# Side-chain swaps in a minibinder against a phage morphogenesis protein

The covered surface of the target, a phage morphogenesis protein from Flavobacteriaceae, comprises a hydrophobic face formed by helices near its two ends, the exposed edge of a strand, and a partly polar patch beside that strand. The 72-residue binder lays two helices against the face and pairs its second strand with the edge.

Target: MSQDYPHPFGKFASRFRKFRGELPKVVSNMARNEFVRNFKKQGHEGEKGGFNKWKPTAKKKKGILIVTGRLMRSMRPEPRLNEARVVSNLPYAKPHNEGFEGTVRVRSHKRNRYGKKEEKYTTRSGNSRTKVVNVKKGSGKVKAHSRKMNIEARPFMTTSKTLLDDIEKHAFDEIEKIWNNL

Starting binder: MKLTEEEKEKEILELAEQLYLKLKQVFKGNKGLFHKHKQEGDKYSFIGAKDFKEVDKIFEEFKKKVKEVEEA

Backbone model:
Amino acid sequence: MSQDYPHPFGKFASRFRKFRGELPKVVSNMARNEFVRNFKKQGHEGEKGGFNKWKPTAKKKKGILIVTGRLMRSMRPEPRLNEARVVSNLPYAKPHNEGFEGTVRVRSHKRNRYGKKEEKYTTRSGNSRTKVVNVKKGSGKVKAHSRKMNIEARPFMTTSKTLLDDIEKHAFDEIEKIWNNL
Amino acid sequence: MKLTEEEKEKEILELAEQLYLKLKQVFKGNKGLFHKHKQEGDKYSFIGAKDFKEVDKIFEEFKKKVKEVEEA
């Protein structure tokens, strides 16, 4: 008989079911969007406010910048009936978010050696100039070994006051719409 | 003694107001929203779970009480 309510309470129940059914997806999307902004801001806001800037990345570690960009783009909402979820399948997501200190095993591999070489070239105006280029000089084997790693936490996938306030505002707005249409 | 339709409507409106207040309390301050991390193989997840079951519980209680009023 729920679909046959002649009074406004049938519409109330239907609107509530829609709100509840959509809520995990809305929250997951809001969270994912906040986490993307954390990469743009290079930091995160705490649950009670306050902004925590990540330590800057050393310029000589170009791989970290590439890893960070891939990590930002890897996040997707994955809502379930009773859970809001944001996920990443990249293996370095957890150590980036939480930090890591420990020992890892490095397998044997080859390592190229490079040297620098000056090359002359002529500009369009005819001037002679030089540039420095890297040239492979050889390679060597690196034996298997253990290496200590220390990755400082750069939290991105965590709650924030803004995220929590946005969720509350959304829920209040939707509940108000349902109530005001009685 | 049976309730009139007017009395039933008044009682159901009071129940709806209680539901409205309880629902807003669930989300107020978001103090109860879980935020936990989970690693499952290569998948690293942020999970918020707390409030959805409480919302369902509050709504089911409301529906039960409305049915009791309608049958009074």
């Amino acid at each position: 008989m729920s679909q046959d309510y002649p009074h406004p309470f049938g519409k109330f129940a239907s609107r509530f079911r829609k709100f509840r059914g959509e809520l995990p997806k809305v929250v997951s999307n809001m969270a994912r969007n906040e986490f993307v902004r954390n990469f743009k801001k290079q930091g995160h806001e705490g649950e009670k406010g306050g902004f925590n800037k990540w330590k800057p990345t050393a310029k000589k570690k170009k791989g970290i910048l590439i890893v960070t960009g891939r990590l930002m783009r890897s996040m997707r909402p994955e809502p379930r009936l009773n859970e809001a979820r944001v996920v990443s399948n990249l293996p370095y997501a957890k150590p980036h978010n939480e930090g890591f200190e420990g020992t890892v095993r490095v397998r044997s591999h080859k390592r190229n050696r490079y040297g620098k070489k000056e090359e002359k070239y002529t500009t369009r105006s005819g001037n002679s100039r030089t540039k420095v280029v890297n040239v492979k000089k050889g390679s060597g084997k690196v034996k298997a070994h253990s290496r200590k790693m220390n990755i400082e936490a750069r939290p991105f996938m965590t709650t924030s006051k803004t995220l929590l306030d946005d969720i509350e505002k959304h829920a209040f707005d939707e509940i108000e719409k349902i109530w005001n249409n009685l | 003694m049976k309730l009139t339709e007017e009395e039933k409507e008044k009682e159901i409106l009071e129940l709806a107001e209680q539901l409205y207040l309880k629902l807003k309390q669930v989300f107020k301050g978001n103090k109860g929203l879980f935020h936990k991390h989970k690693q499952e193989g290569d998948k690293y997840s942020f999970i918020g779970a707390k409030d959805f079951k409480e919302v369902d519980k509050i709504f089911e209680e409301f529906k039960k009480k409305v049915k009791e009023v309608e049958e009074a």

All structures and binding effects are model predictions, and experiments might show otherwise. Each step applies several swaps to the parent, the best design so far. Swaps always refer to binder residues.

## Step 1

With E40R + K43I + V55I, the complex is likely looser than with the parent. Binder R40 faces target R85 with a like charge where E40 made a salt bridge, and I43 gives up the bridge to target E78. I55 keeps target F16 but loses R20. Poorer charge pairing may contribute.

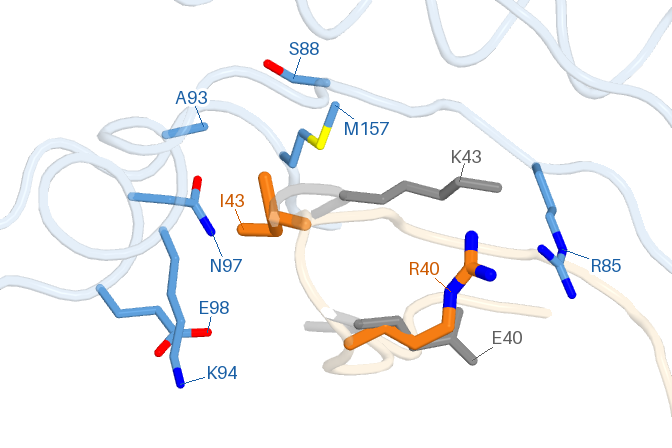
K43I and E40R near target R85 and S88, with the old binder overlaid on the new pose, old side chains gray, new ones orange and target residues blue. The close-ups each come from a single predicted structure, whose polar contacts are dashed; the text counts only contacts that most of the models share.

## Step 2

Judged against the parent, the E17K + I47M + F59Y variant's predicted hold is neither firmer nor looser. Binder K17 leaves target W179, but M47 still rests on target E83 and R85, and Y59 keeps F16 while trading A13 for F12. Largely conserved packing may explain this, and the parent stays.

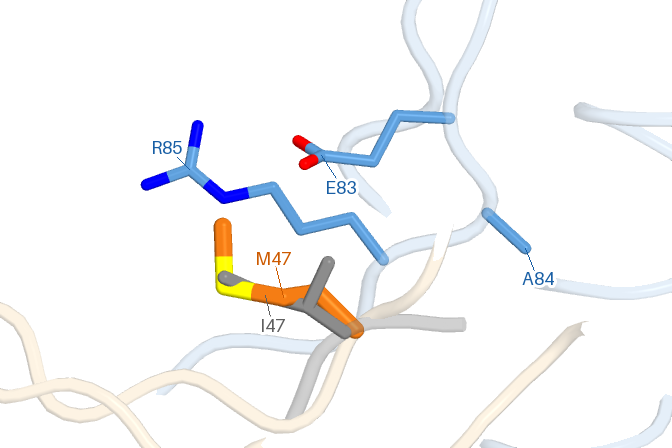
I47M beside target E83, A84 and R85.

## Step 3

The E17Q + E40S + Y44T + F52H variant's affinity is estimated to be far below the parent's. Binder Y44 lay across target A93, K94, N97, E98 and M157, hydrogen-bonding to N97 and E98 and, through its backbone, to S88. The short T44 retains only M157, a plausible source of the drop. S40 also loses its salt bridge and H52 exchanges hydrophobic packing for hydrogen bonds, while Q17 keeps target W179.

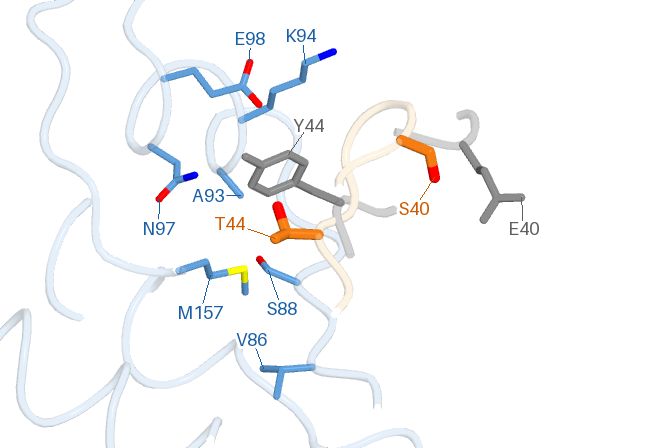
Y44T and E40S with target S88, A93, K94, N97, E98 and M157.

## Step 4

Following F27Y + K43R + Y44D + F46Y, the complex shows severely impaired binding in the model. In the binder's second strand, R43, D44 and Y46 only graze the target, and the backbone bonds to target S88 and V86 disappear, suggesting that the strand pairing loosens. In the first helix, Y27 keeps only A171 of the hydrophobic target cluster that surrounded F27.

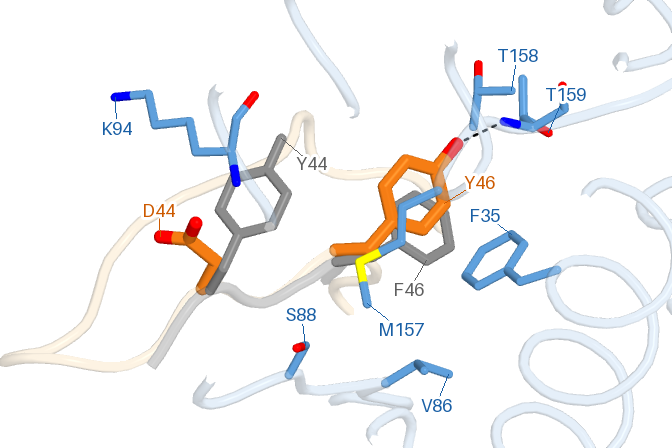
Y44D and F46Y with target F35, V86, S88 and M157.

## Step 5

The binder bearing E17F + Y20K + F46E is predicted to engage the target about as tightly as the parent, which is kept. Binder F17 scarcely reaches target W179, but K20 preserves the tyrosine's packing and forms a salt bridge with target E176. Despite its charge, E46 still meets target F35 and M157 and keeps the backbone bond to V86, so a ring seems dispensable there.

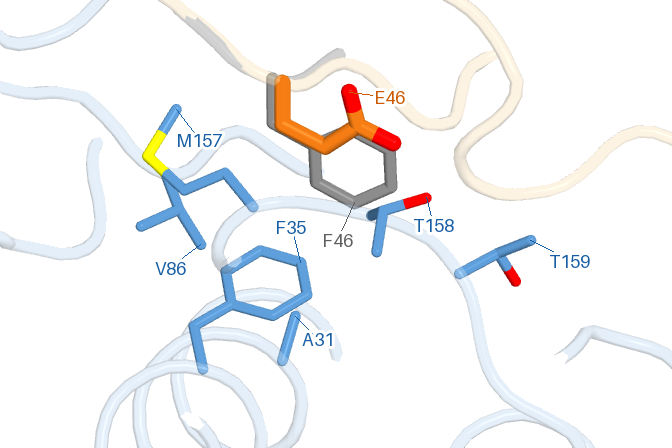
F46E beside target F35, V86 and M157.

## Step 6

Edited by L23K + L33F + Y44V + F52Y, the binder is expected to bind much less strongly. Binder V44 keeps its backbone bond but no longer reaches target N97, E98 or M157. K23 puts a charge against target F16 and loses I175, and Y52 loses E83 and A84. New packing of F33 on target L164 and I167 apparently cannot compensate.

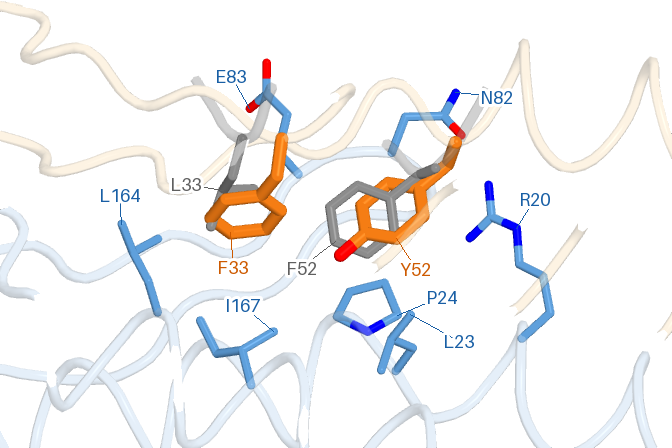
F52Y and L33F with target R20, L23, P24, L164 and I167.

## Step 7

With L23T + F46Y + K63R, the complex is likely tighter than with the parent, and all three swaps carry forward. Binder Y46 keeps target F35, M157 and V86, adds T158, and hydrogen-bonds to T159. That bond may help, although the same swap accompanied a large loss in step 4. T23 retains target F16 and I175, while R63 approaches the like-charged target R17.

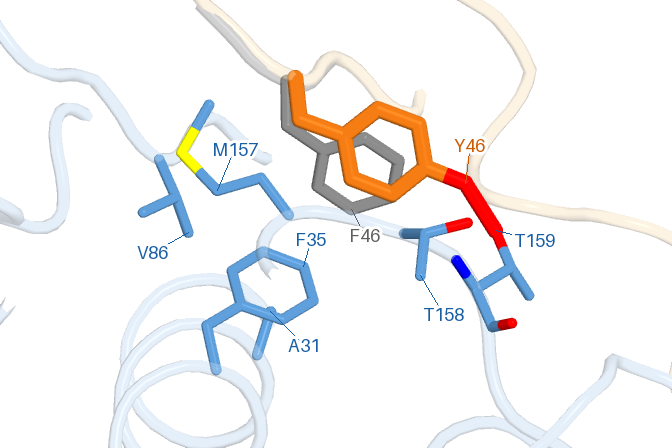
F46Y among target F35, M157, T158 and T159.

## Step 8

Against the new parent, the S45W + F52L + F62W + R63V variant's modelled hold is looser. Binder W45 gains packing on target R85 and V87, W62 adds target A13, and V63 removes the like-charge pairing. L52 loses target E83 and A84 but gains a backbone bond to R20. These mostly benign changes do not clearly explain the decline.

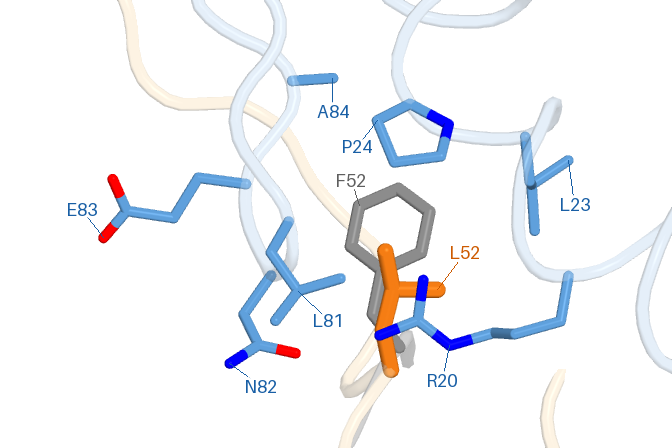
F52L near target R20, L23, P24 and N82.

## Step 9

The L13W + T23S + S45T + V55F variant's affinity is estimated to be close to the parent's, so it is not adopted. Binder W13 moves from target F9 to L182, and S23 loses target F16. T45 settles on target R85 and V87, and F55 adds F19. Gains and losses may cancel.

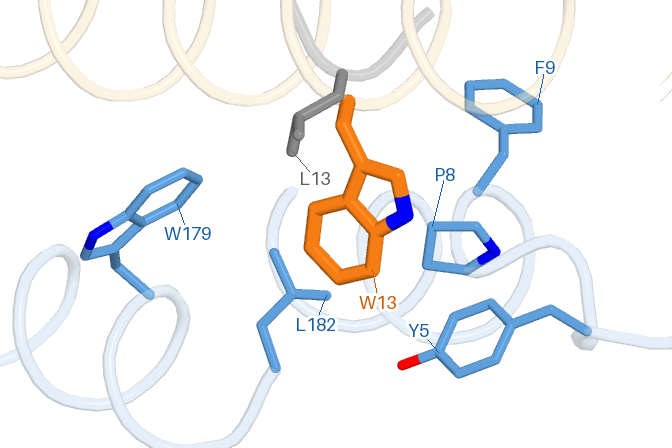
L13W with target F9, W179 and L182.

## Step 10

Following I12T + G29M + D56L, predicted binding is impaired. Binder L56 cannot keep the aspartate's salt bridge to target R20, M29 loses the backbone bond to target E168, and T12 only brushes target F9. Glycine may allow a loop shape that larger residues disfavor.

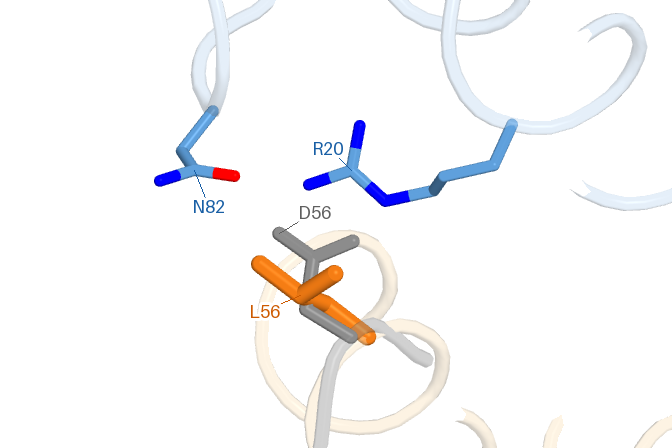
D56L beside target R20 and N82.

## Step 11

The binder bearing I12N + K24R + E40R engages the target as tightly as the parent in the model, and the parent stays. Binder N12 still meets target F9, and R24 keeps F172 and the salt bridge to E176, though not I175. E40 is already only marginally in contact with target R85, which may explain why its reversal is tolerated here.

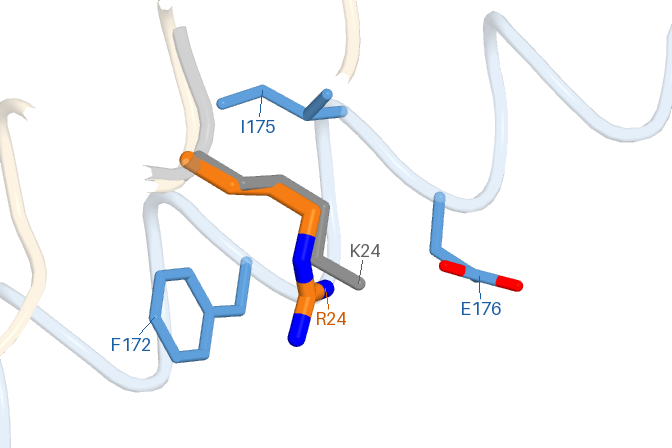
K24R with target F172, I175 and E176.

## Step 12

Edited by L13S + T23L + G29K + E70L, the binder is predicted to bind less strongly. Binder S13 leaves target F9, the restored L23 meets F16 but not I175, and L70 makes no lasting contact. As in step 10, replacing G29 removes the bond to target E168, a possible shared cause.

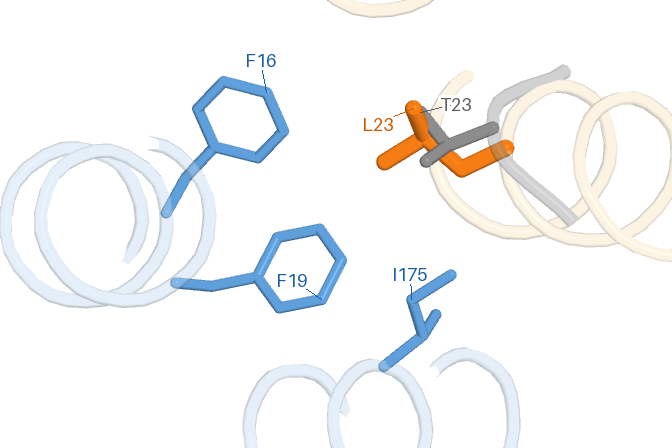
T23L with target F16, F19 and I175.

## Step 13

With A16R + S45I + E70D, the complex is likely no different in strength, and the parent is retained. Binder R16 trades target F9 for L182 and a backbone bond to W179. I45 lies against target R85 and V87, and D70 is free of the target. Lost packing from binder L13 and E17 may offset the additions.

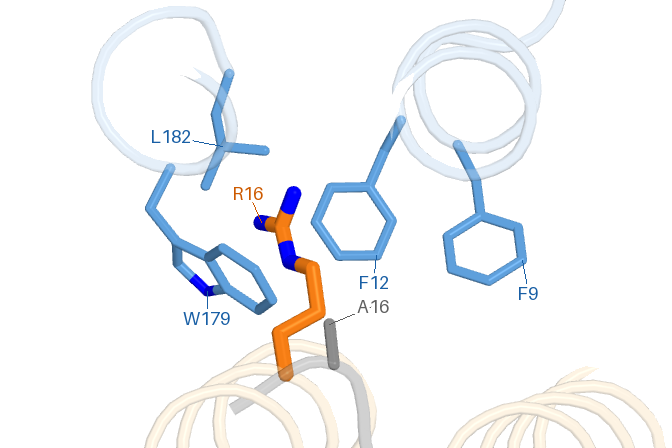
A16R with target F9, F12, W179 and L182.

## Step 14

Judged against the parent, the F27K + Y46H + F62L variant's computed hold is far looser. Binder H46 reproduces the tyrosine's contacts, and L62 shifts from target F12 to F9. K27 loses target F19, L23 and A171, making the replacement of a hydrophobic ring by a charge the likeliest cause.

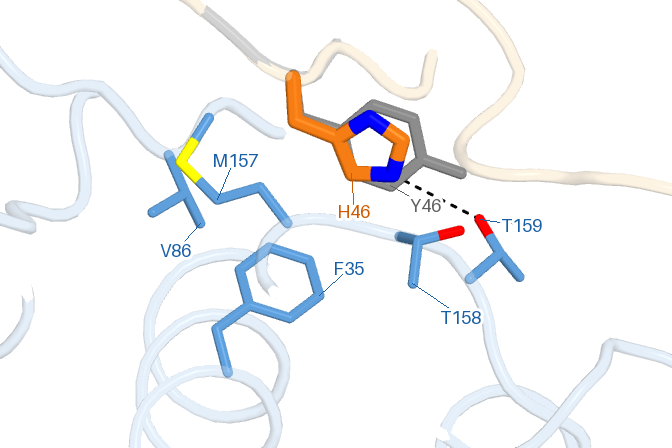
Y46H among target F35, M157, T158 and T159.

## Step 15

The L13F + Y20K + Y44I + F52M variant's affinity is estimated to be lower than the parent's. Binder F13, K20 and M52 preserve most earlier contacts. I44 keeps the backbone bond and much of the packing, but loses target E98 and the side-chain hydrogen bonds. This partial coverage may explain a smaller loss than with T, D or V at position 44.

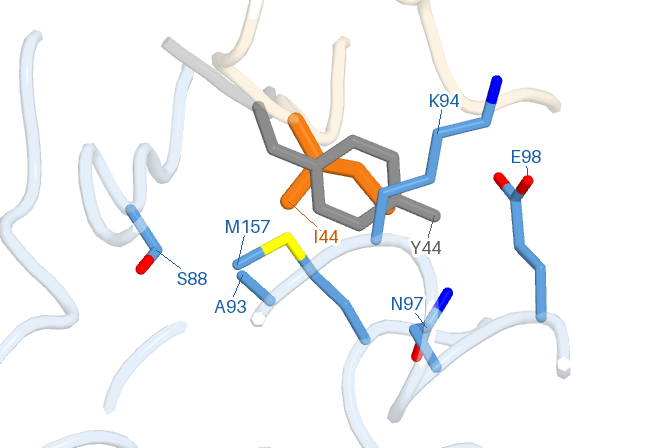
Y44I with target A93, K94, N97, E98 and M157.

## Step 16

Following Y20W + Y44N + D56E + F59N, the modelled complex shows greatly impaired binding. Binder W20 keeps the tyrosine's contacts and E56 keeps the salt bridge. N44, however, vacates its patch and loses the bond to target S88, and N59 releases target A13 and R17. Both replace rings with small polar groups, probably at a cost.

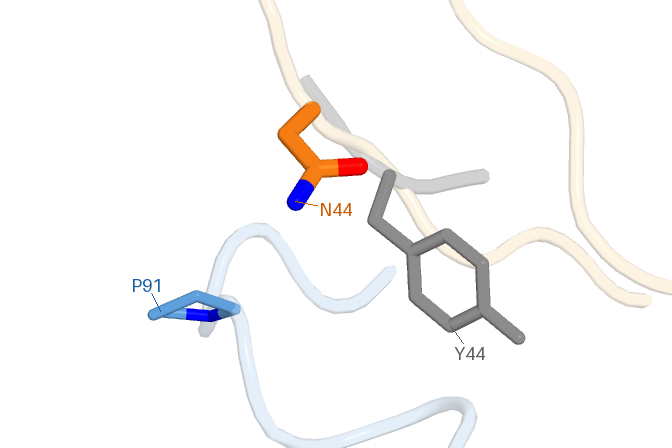
Y44N near target P91, with the old binder overlaid on the new pose.

## Step 17

The binder bearing K10E + H37N + G48I + F52L is predicted to engage the target more tightly, and becomes the parent. Binder I48 adds packing on target A84 while keeping its backbone bond there. L52 retains only target R20, N37 keeps the bond to M157 but not N97, and E10 makes no lasting contact. I48 may take over space left by the ring at 52, which could explain the contrast with step 8.

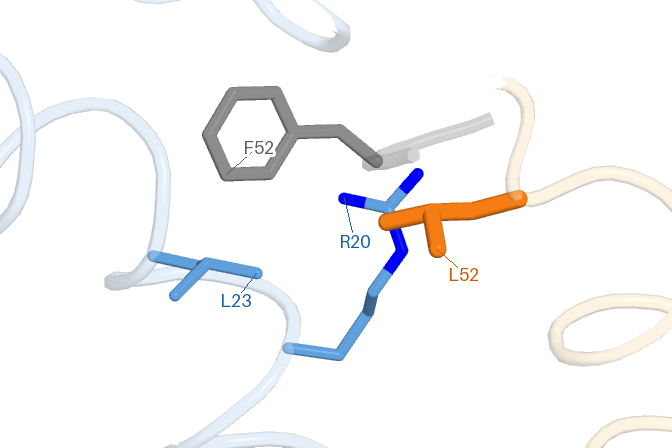
F52L near target R20 and L23, with the old binder overlaid on the new pose.

## Step 18

Edited by E6Q + Y44F + L52D + E70S, the binder is expected to bind about as strongly as the parent, which stays. Binder F44 keeps all of the tyrosine's packing without its side-chain hydrogen bonds, suggesting that the ring matters more than the hydroxyl. D52 forms a salt bridge with target R20, while Q6 and S70 remain peripheral.

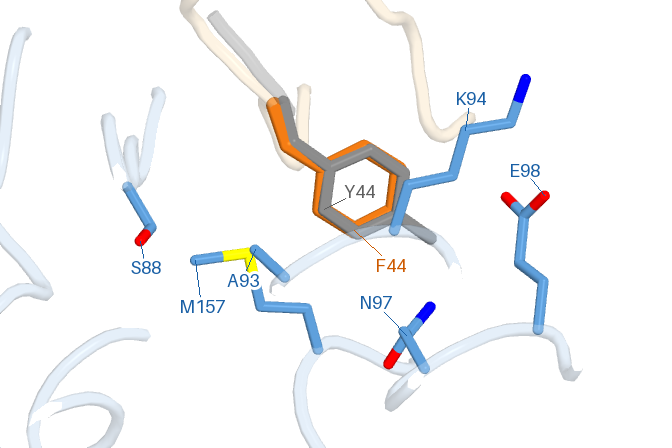
Y44F with target A93, K94, N97, E98 and M157.

## Resulting design

The best design comes from step 17 and carries K10E + L23T + H37N + F46Y + G48I + F52L + K63R. It is predicted to bind better than the start, with a confidently modelled interface.

Final binder: MKLTEEEKEEEILELAEQLYLKTKQVFKGNKGLFHKNKQEGDKYSYIIAKDLKEVDKIFEEFRKKVKEVEEA

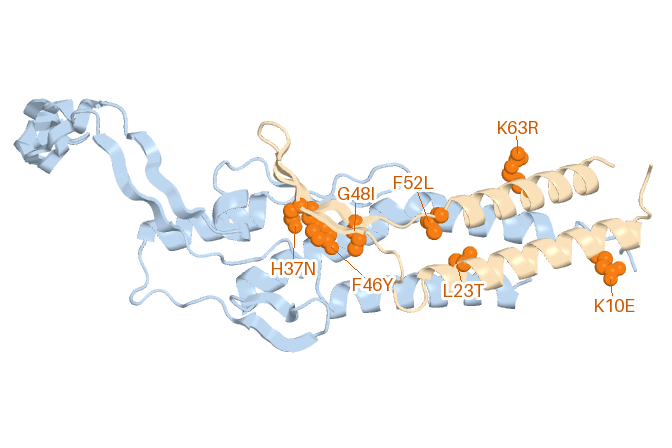
The final complex, with the target pale blue, the binder pale orange and side chains that differ from the start as orange spheres.

## What the target wants

Because no swap is tested alone, these preferences are inferred. The predictions favor a binder strand paired with target A84, V86 and S88, carrying Y or F at position 44 to span the patch from A93 to E98. Every non-aromatic replacement there accompanies a predicted loss. The best design adds Y46 against target M157 and T159, and I48 on A84, although position 46 also accepts F or E.

On the helical face, the predictions favor binder F27 against target L23, A171 and F172, and an aromatic residue at 59 against F16. They also favor keeping binder G29 beside target E168, an acid at 56 for target R20, and K or R at 24 for target E176. Binder positions 17, 45 and 70 appear tolerant. The changes to avoid are a small or aliphatic residue at 44, a polar group at 27, and a bulky replacement for G29.